Designing a minibinder for UPF0122 protein GXY10_01410

The target is UPF0122 protein GXY10_01410 from Bacillota, or possibly one domain of it. The site is mostly helical and mixes hydrophobic side chains with polar and charged ones.

Target sequence: MNKLDKLEISLLNDYYGSLLTVYQADLIRLYYDDDLSLSEIADIKNITRQAALDVINRGTLKLKEFESKLHLAVKSQSIRKEIQVLMASCDIETSKKLENILRIVDEL

Starting binder, 69 residues: SPPRGDESIEEYQERIKGIIQRAQAAAAETLESDALAYEVGAILGDPEEFPELPEFFERAMREVAARRQ

The predicted pose of the binder on its target:
């Protein structure tokens, strides 16, 4: 699993994890955010490695399905990116004001 | 920022709409250039457009429930 896949799933879990069971979201966090191995997760949860993998895979598919239909992560990131581009062409005083606006946008 | 555990879809819609409206207000109030404030407003988009996402959430939730664990 490469770094891009981990960052993508971690981000999707931030946006859609509340639409999963608490258990699914927790195992995804342990695996993708905390970088625990399946064996470590299995030991912590007192389950088999295959059971942990099944939960994680099922939850990950749901996260991808939600994003494919809702596009919330891409849309929010697009807003952030466009404002950051404006900041690069502004003086420091204006950039600080845009940064404050970005902090509001980050609540999305 | 996903729906919270006790938040209804309508409450989620209003929270997202409110965030966009607050960002638009901050741009209008603090940016001295009208052109820049307009550009930021255009980037943020129509707050009502974000509420259309909750309709997708409702449909997605029904699909998840229908796939019963």
């Amino acid at each position: 699993m490469n770094k891009l896949d981990k960052l993508e799933i971690s981000l999707l879990n931030d946006y859609y994890g509340s639409l999963l069971t608490v258990y699914q979201a927790d195992l995804i966090r342990l695996y993708y955010d905390d970088d625990l191995s399946l064996s470590e997760i299995a030991d912590i949860k007192n389950i088999t490695r295959q059971a942990a993998l099944d939960v994680i895979n099922r939850g990950t598919l749901k996260l991808k399905e939600f994003e494919s239909k809702l596009h919330l992560a891409v849309k929010s990131q697009s807003i952030r990116k466009e404002i950051q581009v404006l900041m690069a062409s502004c003086d420091i005083e204006t950039s600080k004001k845009l940064e404050n606006i970005l902090r509001i946008v980050d609540e999305l | 920022s996903p729906p919270r555990g006790d938040e209804s879809i309508e409450e989620y819609q209003e929270r997202i709409k409110g965030i966009i409206q607050r960002a638009q207000a901050a741009a209008a109030e603090t940016l001295e250039s009208d052109a820049l404030a307009y550009e930021v407003g255009a980037i943020l988009g129509d707050p009502e457009e974000f509420p259309e996402l909750p309709e997708f959430f409702e449909r997605a939730m029904r699909e998840v429930a229908a796939r019963r664990q």

Every structure and binding outcome here is a computational prediction, not a measurement. Each candidate adds mutations to the baseline, the best design so far, and is compared with it. Residues belong to the binder unless identified as the target's.

1. What happens with A27Y, M61R and R67H together? Result: Predicted binding is greatly reduced. A27 in helix 1 grazes target I101. In helix 3, M61 rests on target L19, while R67 has no lasting contact. The candidate has no reliable pose, so crowding by tyrosine or a charge against leucine are only possible explanations.

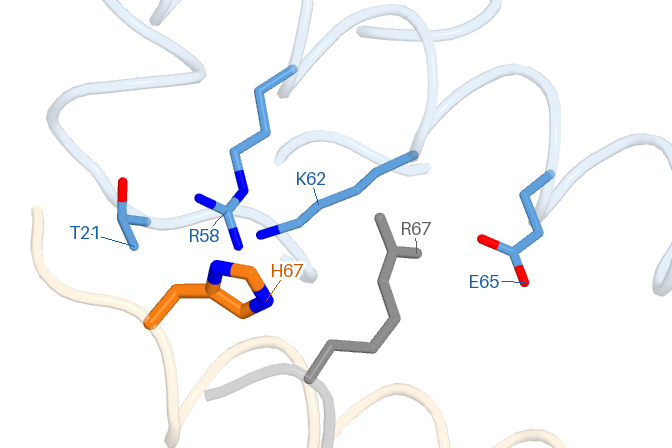
R67H, overlaid on the baseline pose near target T21, R58, K62 and E65, with the old side chain gray, the new one orange and target residues blue. In every panel, a dashed line is a polar contact in that particular model; the text counts only contacts that most of the models share.

2. How do I16V, A26L and S33D fare? Result: The set is predicted to be harmless, and the baseline stays. In helix 1, L26 packs against target N100, I101 and I104, beyond alanine's reach, but the shorter V16 nearly loses target L108. Loop position 33 stays unengaged, and E32 loses its salt bridge to target K97. Gains and losses may cancel.

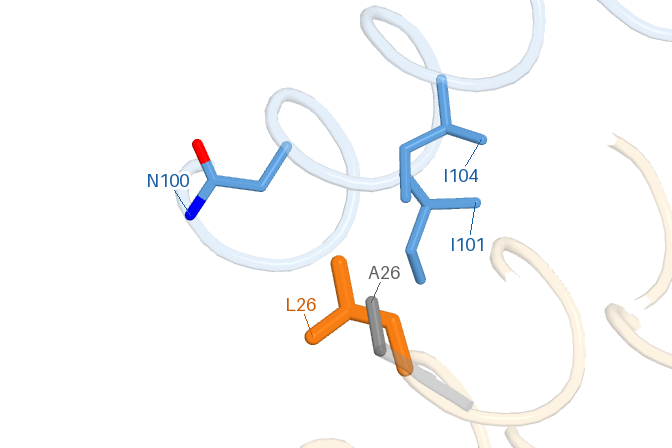
A26L beside target N100, I101 and I104.

3. What do A23R, L53V and F56S do? Result: They are predicted to be very harmful. A23 in helix 1 sits against target I104, where a long, charged arginine may not fit. L53 and F56 in helix 3 only brush target L70, though shrinking them could weaken the binder's core. No dependable pose emerges to separate these ideas.

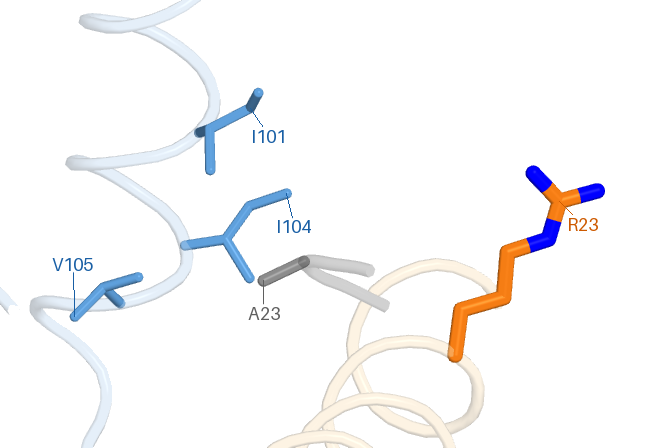
A23R, overlaid on the baseline pose near target I101, I104 and V105.

4. What is the effect of E39S alone? Result: Predicted binding is sharply reduced. E39 in helix 2 lies against target L86, and with serine the complex cannot be placed confidently. Glutamate's carbon stem may supply packing that serine cannot, and serine also favors helices less.

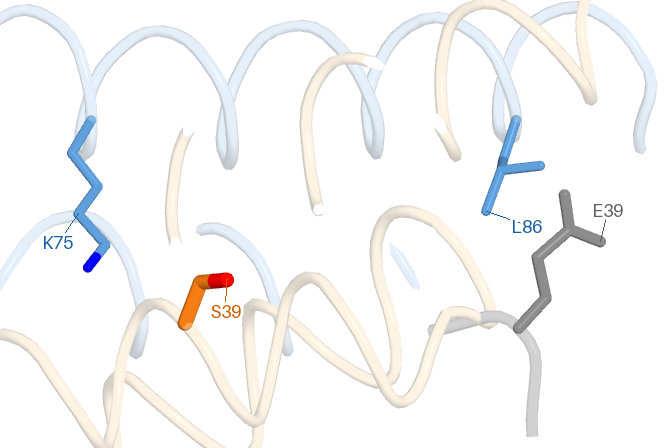
E39S, overlaid on the baseline pose near target K75 and L86.

5. And Y12L alone? Result: This mutation is predicted to be helpful and enters the baseline. In helix 1, tyrosine barely reaches target L72, whereas leucine packs on target L19. The pose shifts: S1 releases target E107 and L108, while loop residues D6 and E7 form backbone hydrogen bonds with target S18. Removing the bulky ring probably permits this new seating.

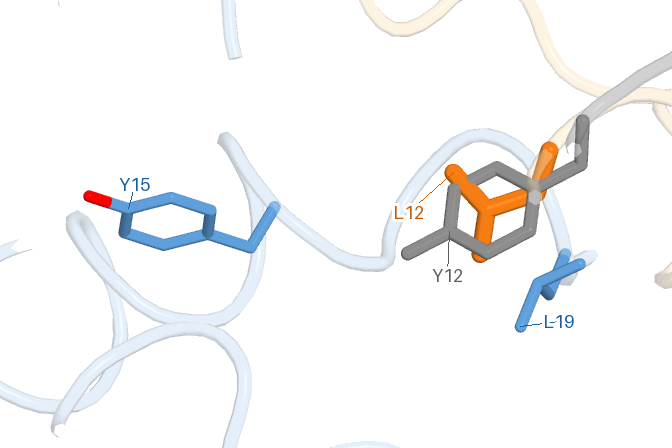
Y12L near target Y15 and L19, with the old binder overlaid on the new pose.

6. How does A27V with R68N compare? Result: Predicted binding is essentially unchanged, so neither is kept. Valine firms up alanine's faint contact with target I101, but L36 and I43 lose target L86, possibly offsetting that gain. Position 68 in helix 3 has no steady contact either way.

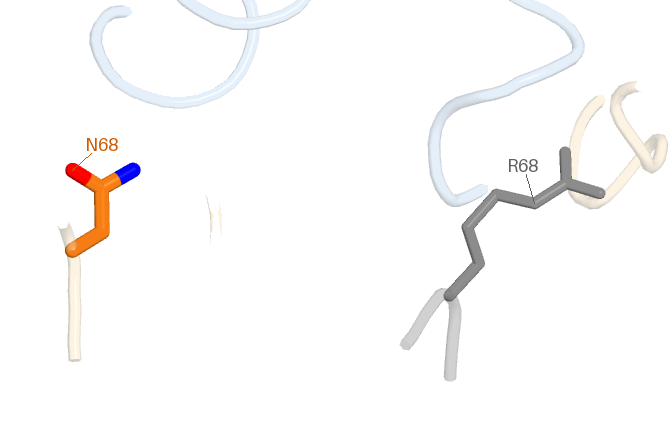
R68N, with the old binder overlaid on the new pose and no target residue near enough to draw.

7. What follows from A26L with P47H? Result: Predicted binding is improved, and both join the baseline. L26 again covers target N100, I101 and I104. In helix 2, H47 packs on target K75, where proline made no steady contact. The pose shifts, bringing L12 onto target Y16 while L36 and I43 lose some packing. Both larger side chains plausibly add useful surface, but neither is tested alone.

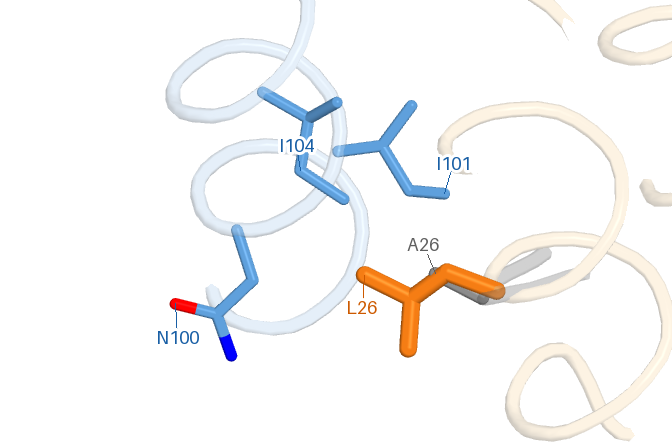
A26L against target N100, I101 and I104.

8. What about P2R, G5S and E7M in the opening loop? Result: They are predicted to be harmless but are not adopted. Position 2 stays free, and S5 rests on target V22, which glycine only skims. M7 loses one hydrogen bond to target S18 yet keeps the backbone pairing, suggesting that the main chain matters more here than the side chain.

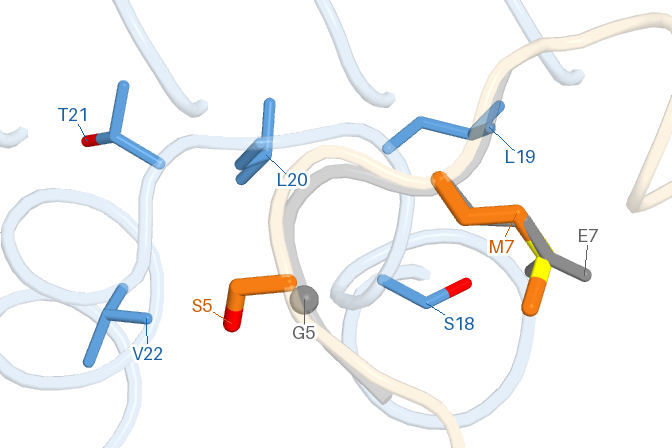
E7M and G5S along target S18, L19, L20, T21 and V22.

9. How does the binder respond to Q13E, E48F and E49P? Result: The trio is predicted to be helpful and is carried forward. Loop residue E48 has no steady partner, but F48 nestles among target L72, K75, I79 and L108. Leucines, an isoleucine and a lysine's carbon chain suit an aromatic ring. P49 gives up packing on target L70, which position 13 in helix 1 still just grazes. L36, V40 and L44 gain packing on target L86, I101 and I79, respectively. F48 is the likeliest contributor, though its effect is not isolated.

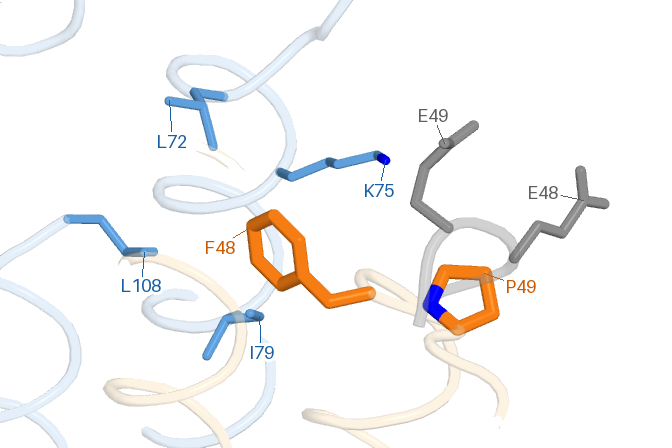
E48F and E49P near target L72, K75, I79 and L108, with the old binder overlaid on the new pose.

10. What do G5P and H47P bring? Result: Predicted binding is much reduced. In the baseline, H47 packs on target K75 and I79 and hydrogen-bonds to target E82 and, through the backbone, K75. Proline, which cannot donate a hydrogen bond, keeps only a faint touch on that lysine. P5 retains just one of glycine's light contacts, with target S18. The pose shifts, and D6 and E7 lose their backbone pairing. Either proline could be responsible.

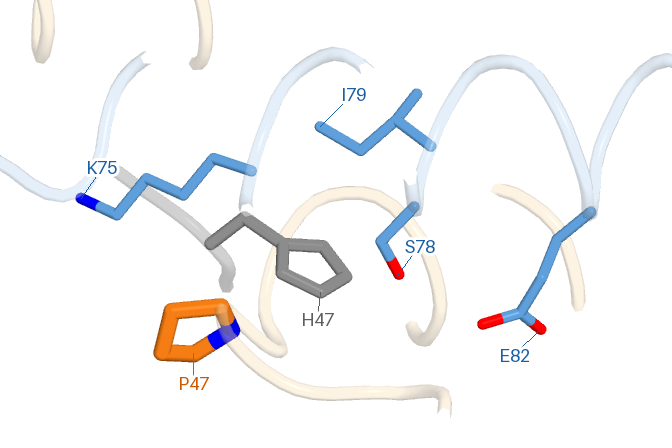
H47P beside target K75, S78, I79 and E82.

11. How do V40E and I43V in helix 2 perform? Result: The pair is predicted to be severely harmful. V40 packs on target I101, and I43 on target I79 and E82. The candidate yields no trustworthy pose. Burying a charge beside isoleucine is the more obvious suspect, but shortening I43 may also cost packing.

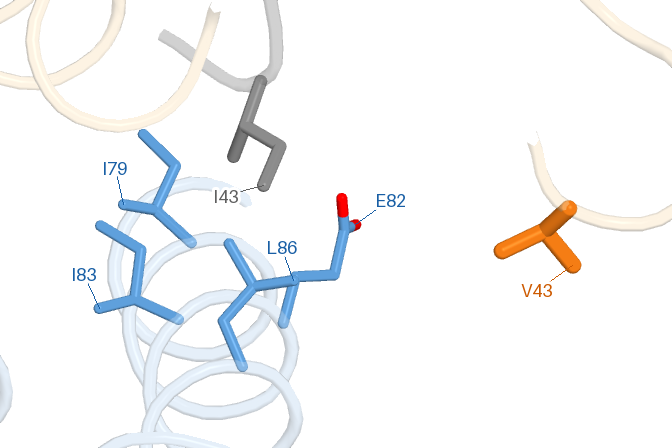
I43V, overlaid on the baseline pose near target I79, E82, I83 and L86.

12. What comes of E32D with L36I? Result: Predicted binding is strongly reduced. In the loop, D32 keeps the salt bridge to target K97 but lies near the like-charged target E93. In helix 2, I36 contacts target C90 instead of L86, and V40 loses target I101. Repulsion and altered packing may outweigh the contacts gained elsewhere.

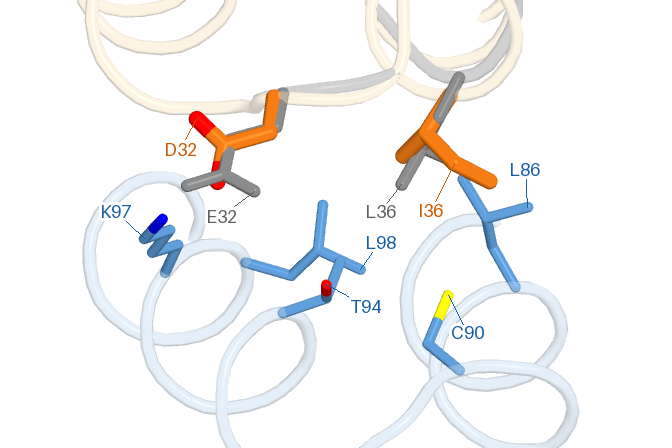
L36I and E32D near target L86, C90, T94, K97 and L98.

13. What is the outcome of D6N with L12A? Result: Predicted binding is about unchanged, and the baseline stands. N6 preserves the backbone bonds to target S18 and L20, which need no particular side chain. A12 loses target Y16 but still meets target L19, so leucine's full length seems dispensable.

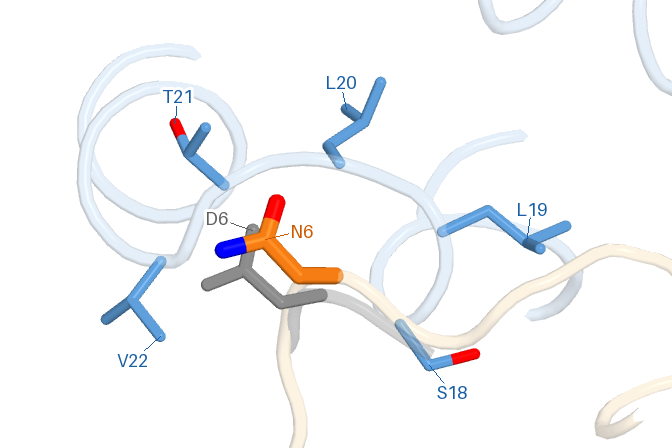
D6N alongside target S18, L19, L20, T21 and V22.

14. How does R4D fare? Result: The charge reversal is predicted to be harmless and is not retained. Both residues merely brush target V22 from the opening loop, probably leaving the charge in solvent. Several other contacts change, with no evident net effect.

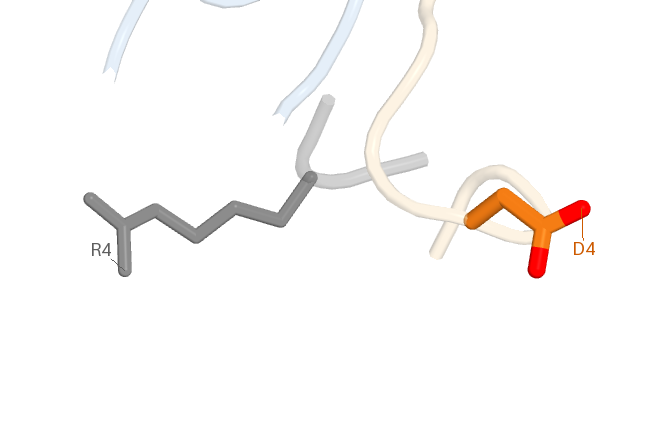
R4D, with the old binder overlaid on the new pose and no target residue within drawing range.

15. What happens with L12I and L36I? Result: They are predicted to be highly harmful. I12 keeps target L19 but loses Y16, while I36 leaves target L86 and barely meets target C90, T94 and L98. Hydrogen bonds from D6 and R15 also vanish. Since A12 loses target Y16 without penalty, that loss alone is an unlikely cause. L36I appears in two poor candidates, which casts suspicion on it, though isoleucine's branching near the backbone could hurt at either position.

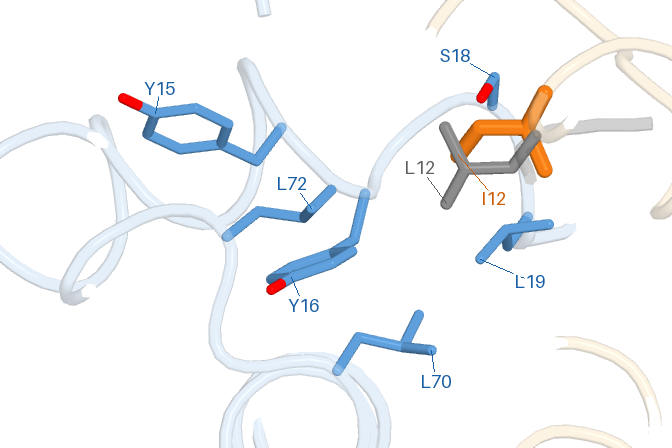
L12I near target Y15, Y16, S18, L19, L70 and L72.

16. What do L26Y and L31M change? Result: Predicted binding is effectively unchanged, so both leucines stay. Y26 keeps leucine's partners, adds target K97 and hydrogen-bonds to target N100. In the loop, M31 holds target L98 but trades target I101 for K97, and V40 also loses target I101. The new contacts may only compensate for this lost hydrophobic packing.

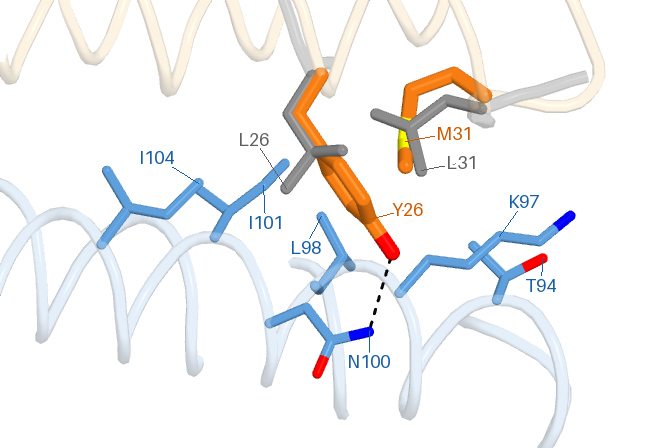
L26Y and L31M among target T94, K97, L98, N100, I101 and I104.

17. What does A23S do alone? Result: It is predicted to be harmful and is dropped. Alanine packs on target I104, while serine only skims target I101, I104 and V105. R15 also loses its hydrogen bond to target S18. A hydroxyl is probably ill suited to this nonpolar patch.

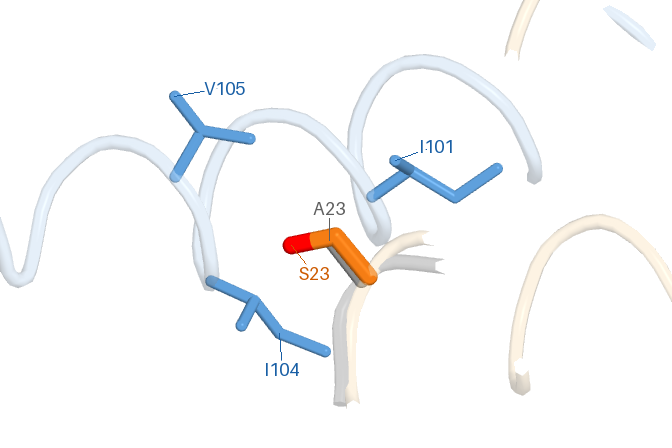
A23S facing target I101, I104 and V105.

The best design is candidate 9, which carries Y12L, Q13E, A26L, P47H, E48F and E49P. Its predicted binding is greatly improved over the start, and its modelled interface is confident.

Final sequence: SPPRGDESIEELEERIKGIIQRAQALAAETLESDALAYEVGAILGDHFPFPELPEFFERAMREVAARRQ

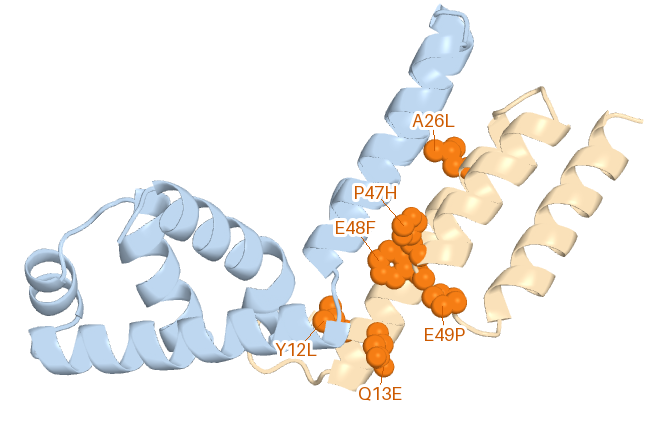
The final complex, with the target pale blue, the binder pale orange and side chains that differ from the start as orange spheres.

The predictions favor broad hydrophobic coverage of this target. In helix 1, I16, I19, A23 and L26 cover the target's I101, I104 and L108. Position 23 prefers a small nonpolar residue, while 26 accepts a large one. L31 adds target L98. In helix 2, L36 and the long side chain of E39 meet target L86, V40 meets target I101, and I43 and L44 meet target I79. The favored design also has histidine at 47, bonding to target E82, and phenylalanine at 48, lying among target L72, K75, I79 and L108.

Near target L19, the models favor leucine at 12 over tyrosine and tolerate alanine. Positions 6 and 7 chiefly need their backbone paired with target S18 and L20. R22 and E32 supply salt bridges to target E107 and K97.

The clearest things to avoid in these predictions are serine at 23 and at 39. Evidence from combined mutations also cautions against arginine at 23, glutamate at 40, isoleucine at 36, aspartate at 32, and the proline pair at 5 and 47.